Q: An arginine on one of the target's helices lies at the edge of a patch of phenylalanines and leucines. How does a minibinder meet such a site? The target is an ABM domain-containing protein from Erwiniaceae.

Target sequence: MLMVVVKMKVSSADYARFKPLLVDNAAASLMEEGCFCFDIGELQEASPGSHAFLLYEVYQDREAFERHLTSAHFLSFDRQTAAMLQHKAIAFYQQIGK

Starting binder: GGGLSEEERERELARLREENRRFAARLREFFQNALREEVAEARELGASPEEIAEIVEEYLRNYLNVAETFLAMAEEEEEAVEEQQ

This is the structural model for those sequences.
Amino acid sequence: MLMVVVKMKVSSADYARFKPLLVDNAAASLMEEGCFCFDIGELQEASPGSHAFLLYEVYQDREAFERHLTSAHFLSFDRQTAAMLQHKAIAFYQQIGK
Amino acid sequence: GGGLSEEERERELARLREENRRFAARLREFFQNALREEVAEARELGASPEEIAEIVEEYLRNYLNVAETFLAMAEEEEEAVEEQQ
Repeated sequence: MLMVVVKMKVSSADYARFKPLLVDNAAASLMEEGCFCFDIGELQEASPGSHAFLLYEVYQDREAFERHLTSAHFLSFDRQTAAMLQHKAIAFYQQIGK
Repeated sequence: GGGLSEEERERELARLREENRRFAARLREFFQNALREEVAEARELGASPEEIAEIVEEYLRNYLNVAETFLAMAEEEEEAVEEQQ
């Protein structure tokens, strides 16, 4: 399985708009064939004026992740939020154990 | 057991690179077709040149973000194989 960790930061000005878009994208992503996990969290110890989020995603394989990247819900999310992001980082992990 | 042998590394890198080339081509075709269709629709509805430019700009941002995600994935995959010596 392919595991993807995404970290994103937005300003307080964008927070109210960003959060429901992220939640809706997560819900739609879980409906994809081969998306097994799409957990989203908000950093509890955020800096003043900035809000940080963690996304933990699990896909069956690389092909499932490629379908996610070209899905209507992801592209809509990305288009609507691109200008809100102060920071975005992505890391990829191959599942080990179990 | 350790990582891959040198021959196994070469085969794995070749497979990854071929898979990456195929996906890059599909990604390019997907965005080219999607943009062409959206521009054609907008022109049919009487979109101004400024509205067309905005559509193109939004598609370029989408494509660049997806391409950067893909590049990050491909680079990590290749590094992992190369570090198995």

A: With two helices. On the first, Asn20 hydrogen-bonds to target Arg62, while Phe23, Phe30 and Phe31 rest against the target's helical surface. On the second, Asn62 and Asn65 hydrogen-bond to target Asp78, and Val66, Thr69 and Met73 cover the nonpolar patch. All structures and outcomes here are computed predictions, with nothing measured experimentally.

Q: What does E19L, in the first helix, do?

A: It scores below the start. Binder Glu19 lies against target Arg62, near the like charge of target Glu66. Leucine removes that potential repulsion, yet the mutant has no reliable placement, leaving the cause unclear.

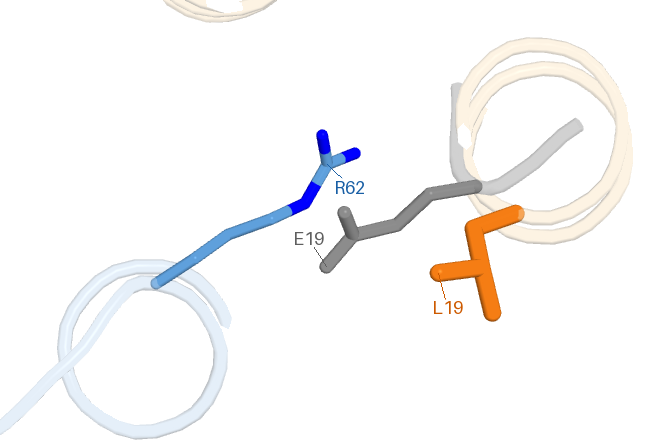
E19L beside target Arg62, with the old side chain gray, the new one orange and target residues blue. Only one of the repeated predictions is pictured each time, with dashes for its possible hydrogen bonds; the discussion ignores those that don't recur across predictions.

Q: And F23Y/E58I, one substitution in each helix?

A: A large predicted loss. Binder Phe23 originally leans on target Glu66, and Glu58 on target Arg79. With a hydroxyl added to one and the charge stripped from the other, the docking is uncertain, and neither can be singled out.

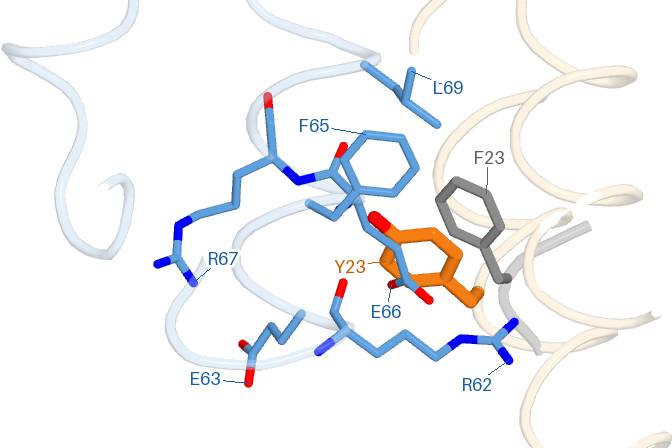
F23Y laid onto the earlier pose, near target Phe65, Glu66 and Leu69.

Q: How does E19V fare?

A: It ranks worse than the start. Like leucine, valine gives up an acid beside target Arg62 and yields no dependable pose. Removing the charge near target Glu66 does not appear sufficient for a gain.

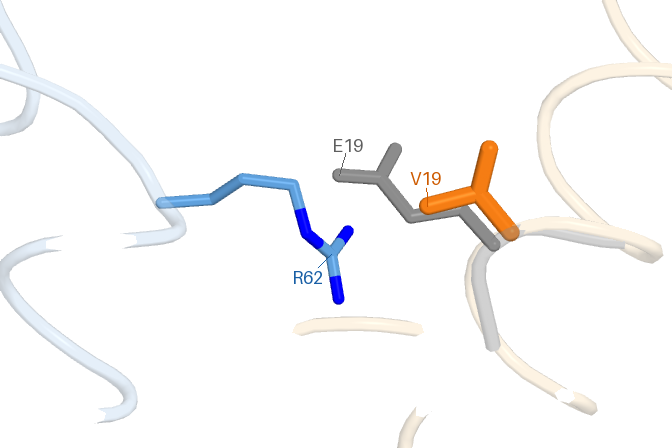
E19V beside target Arg62.

Q: What about E58Q/V66M/A72P, all in the second helix?

A: Predicted binding is greatly reduced, and the placement is uncertain. At the start, binder Glu58 meets target Arg79, Val66 meets target Leu69, and Ala72 grazes target Phe92. Proline disrupts helices and is a plausible culprit, but is not isolated here.

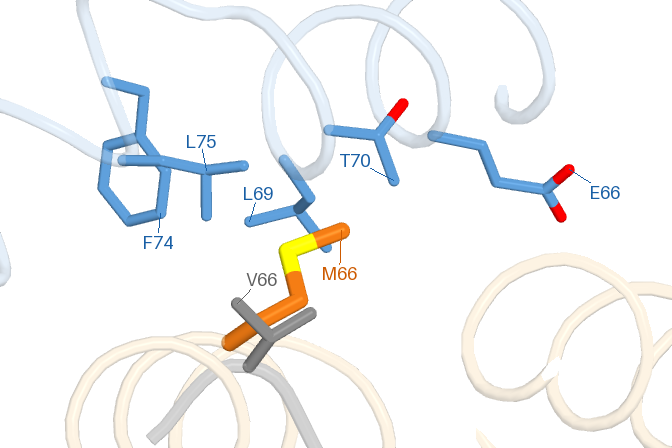
V66M laid onto the earlier pose, near target Leu69, Phe74 and Leu75.

Q: And V66I alone?

A: It is inferior to the start by the score. Binder Val66 nestles against target Leu69, whereas the isoleucine mutant cannot be placed with confidence. There may be little room for an extra carbon.

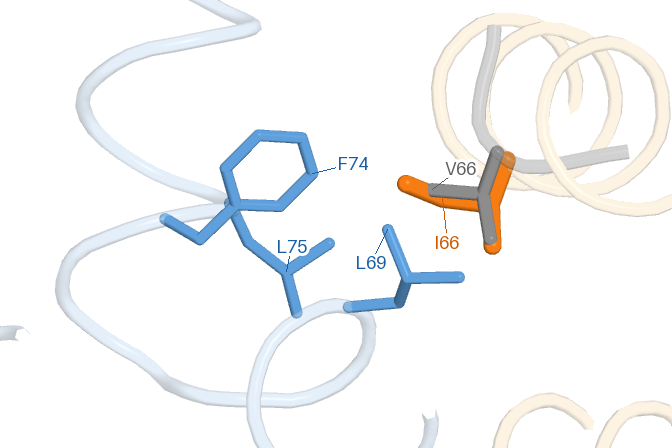
V66I with target Leu69, Phe74 and Leu75.

Q: What happens with E58G?

A: It scores above the start and becomes the running best. Glycine keeps only a faint contact with target Arg79, and binder Tyr59 now rests against that arginine. Removing the side chain may let its neighbours settle better, despite glycine's usual cost in a helix.

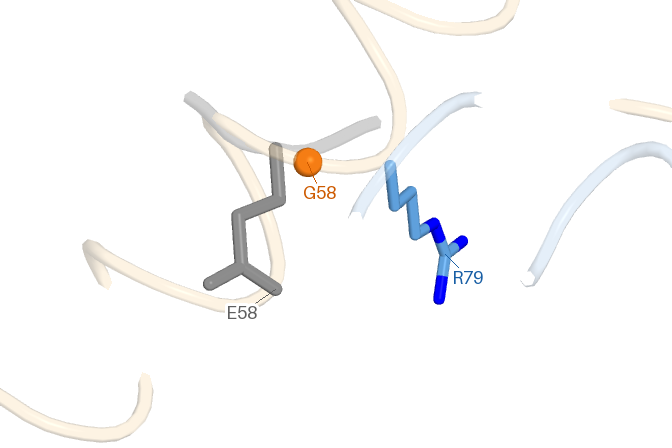
E58G beside target Arg79.

Q: What does R61W add in the second helix?

A: Predicted binding is essentially unchanged, so it is not kept. Binder Arg61 only brushes target Asp78. Tryptophan reaches target Ala82, but binder Tyr59 loses its hold on target Arg79, perhaps an even trade.

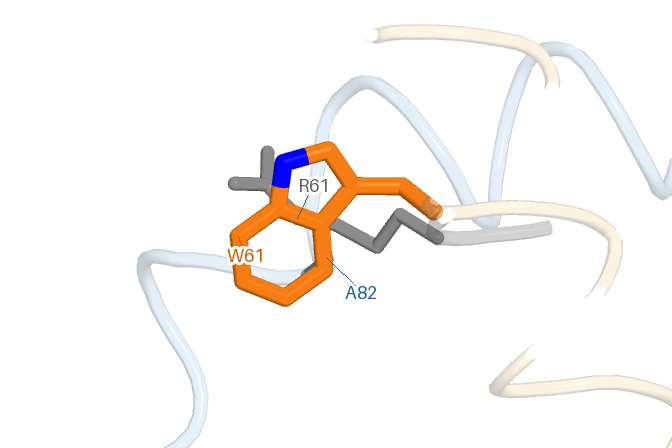
R61W beside target Ala82.

Q: How about A72Q/E77Q, further along that helix?

A: A predicted gain, and both are carried forward. Where alanine hardly reached, binder Gln72 lies against target Phe92 and hydrogen-bonds to the backbone of target Ile90, a suitable partner for an amide. Gln77 trades a salt bridge with target Arg62 for a hydrogen bond. Binder Thr69 also gains target Ile90, while Glu76 eases off target Phe92. Better engagement of the strands may explain the gain, though the two substitutions are not separated.

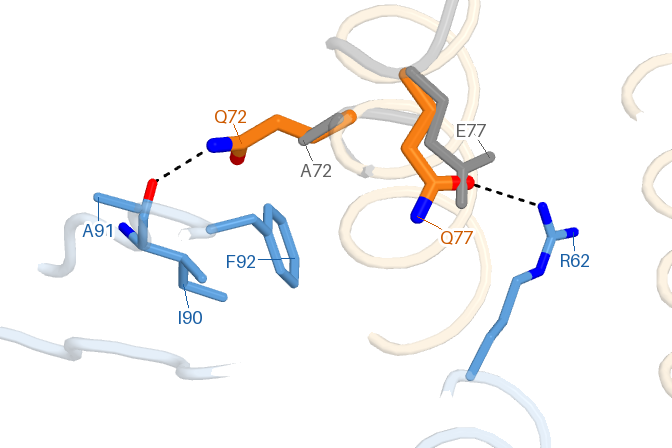
A72Q/E77Q with target Arg62, Ile90 and Phe92.

Q: And G1S/E19L/E51A, spanning the opening loop and both helices?

A: It ranks far worse than the running best. Binder positions 1 and 51 have no steady target contact before or after, and position 19 loses its light touch on target Arg62. The pose shifts, and binder Asn62 loses its hydrogen bonds to target Arg79 and the Leu75 backbone. The substituted residues' own contacts do not explain the shift.

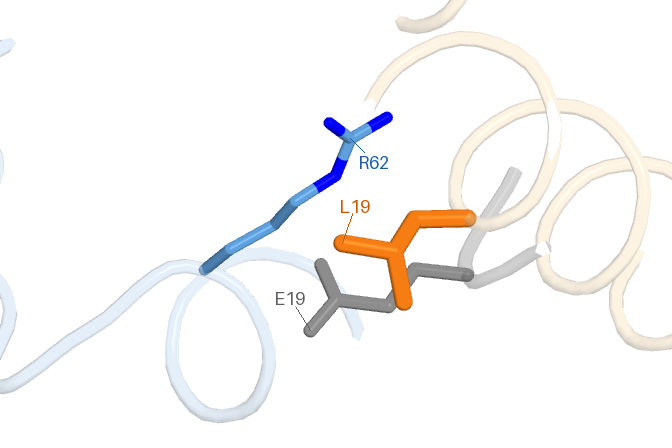
E19L near target Arg62.

Q: What comes of E19L/Y59N/T69I?

A: It is superior by the score, and all three join the running best. Binder positions 19 and 59 just skim target Arg62 and Arg79, respectively, as before. Binder Ile69 touches the same target residues as threonine did: Phe65, Leu69 and Ile90. Replacing a hydroxyl with hydrocarbon should suit those oily neighbours, but that credit is only an inference.

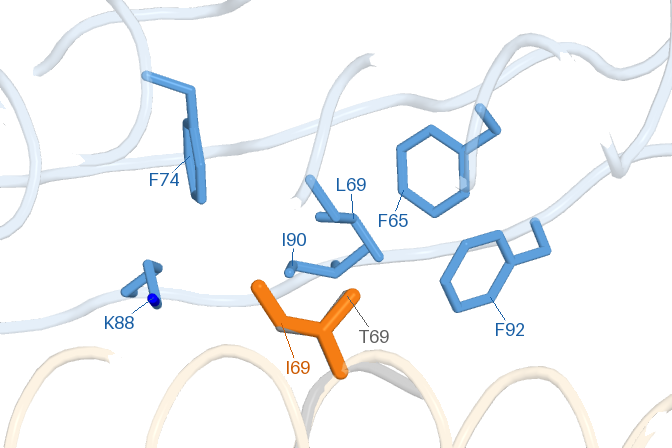
T69I among target Phe65, Leu69 and Ile90.

Q: What about R26K/E76S, one in each helix?

A: It scores far below the running best. Beforehand, binder Arg26 forms a salt bridge with target Glu66, and Glu76 grazes target Phe92. Both side chains get shorter, and no trustworthy pose emerges to show which matters.

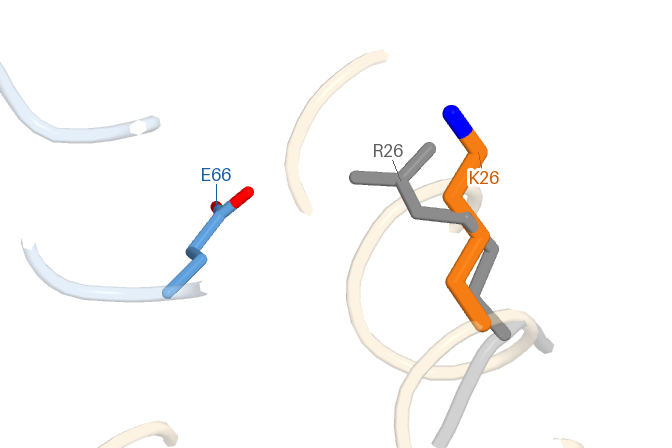
R26K laid onto the earlier pose, beside target Glu66.

Q: And R26K/R61E?

A: It ranks about level, and the running best stands. Binder Lys26 fails to hold the bridge to target Glu66, while Glu61 brushes target Asp78 much as arginine did. The bridge thus looks dispensable here, and lysine alone may not account for the previous loss.

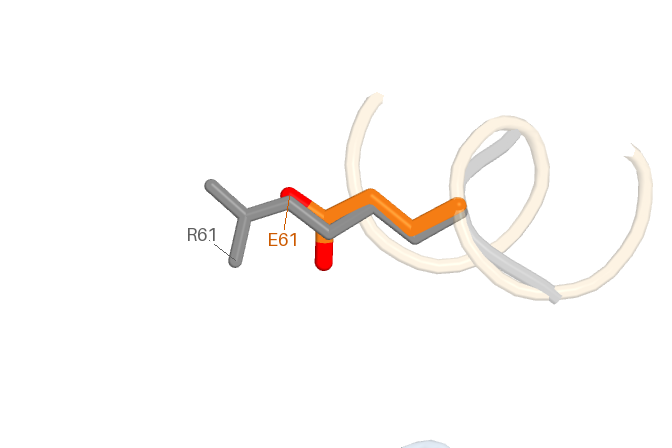
R61E, with no target residue close enough to be drawn.

Q: How does M73D/Q77D do in the second helix?

A: Predicted binding falls steeply, with no credible docking. Binder Met73 normally sits among target Arg62, Phe65 and Phe92, and Gln77 hydrogen-bonds to that arginine. Burying a charged aspartate against aromatic rings is probably costly, although the shorter residue at 77 could contribute.

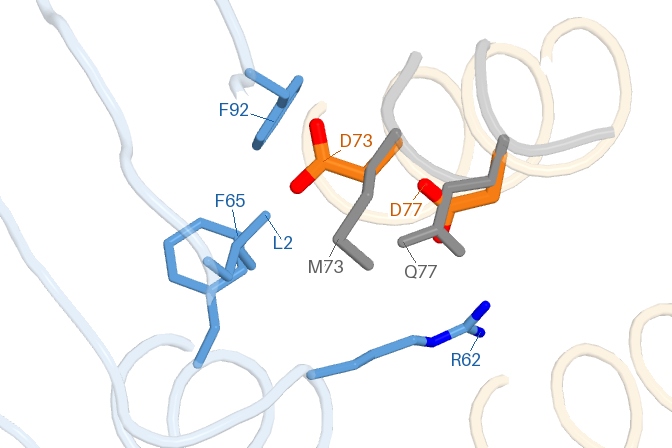
M73D/Q77D laid onto the earlier pose, with target Arg62, Phe65 and Phe92.

Q: And M73F?

A: It is far inferior by the score, and its pose is doubtful. Phenylalanine is hydrophobic but rigid, so the space between target Arg62, Phe65 and Phe92 seems to need methionine's slim, flexible shape as well.

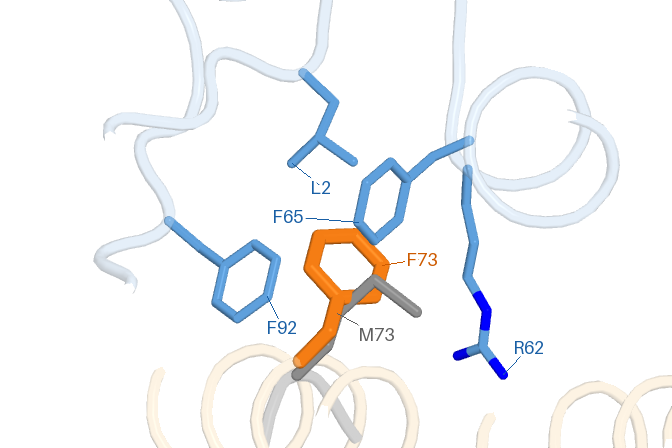
M73F laid onto the earlier pose, with target Arg62, Phe65 and Phe92.

Q: What does F30V do in the first helix?

A: Predicted binding holds about steady, and it is not adopted. Valine keeps phenylalanine's contact with target Thr70 but not with target Leu75. Binder Arg26 loses its salt bridge and Asn62 its packing against target Leu75, while binder Phe23 gains target Leu69 and Thr70, possibly compensating.

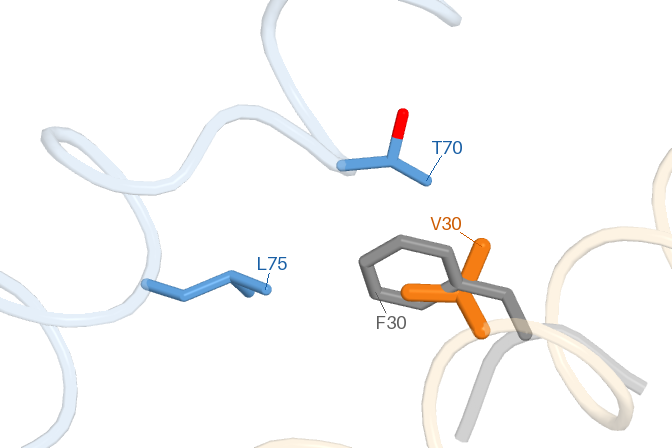
F30V with target Thr70 and Leu75.

Q: And R26F?

A: It brings a large predicted loss and no reliable placement. The bridge to target Glu66 is impossible for phenylalanine, but other mutants lose it harmlessly. A bulky nonpolar ring beside that acid is the likelier problem.

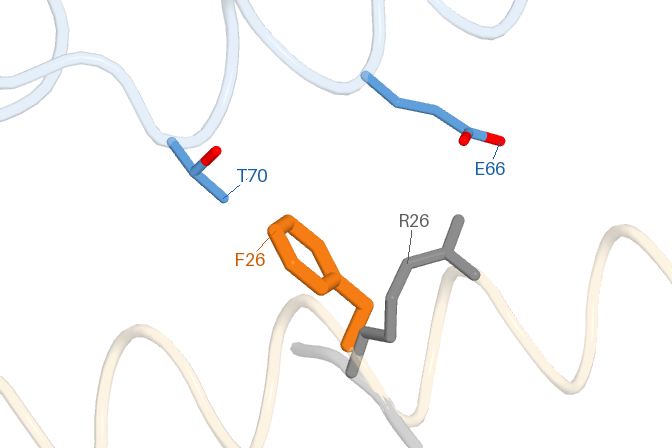
R26F laid onto the earlier pose, near target Glu66 and Thr70.

Q: Which design is best overall?

A: The one carrying E19L/E58G/Y59N/T69I/A72Q/E77Q. It ranks far better than the start, and its confidently predicted interface also links binder Glu38 to target Arg79 and binder Asn65 to target Lys88.

Final binder: GGGLSEEERERELARLRELNRRFAARLREFFQNALREEVAEARELGASPEEIAEIVEGNLRNYLNVAEIFLQMAEEQEEAVEEQQ

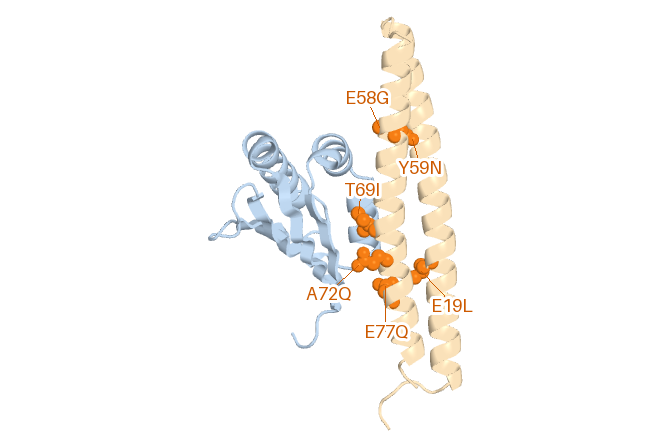
The final complex, with the target pale blue, the binder pale orange and side chains that differ from the start as orange spheres.

Q: So what does this target want from a binder?

A: The predictions favor closely fitted aliphatic side chains over target Phe65, Leu69, Ile90 and Phe92: valine at binder position 66, methionine at 73 and, less certainly, isoleucine at 69. Around them, the best design uses amides: binder Asn20 and Gln77 for target Arg62, Asn62 and Asn65 for target Asp78, and Gln72 for the target's strand backbone. Those asparagines are never varied, so their importance is inferred from contacts.

The predictions also favor glycine over glutamate at binder position 58 and a long, positive residue at 26, while 30 and 61 tolerate some change. They argue against extra bulk at 66, a ring at 26 or 73, and a nonpolar swap at 19 on its own. More tentatively, they disfavor a buried charge at 73 and proline within the second helix.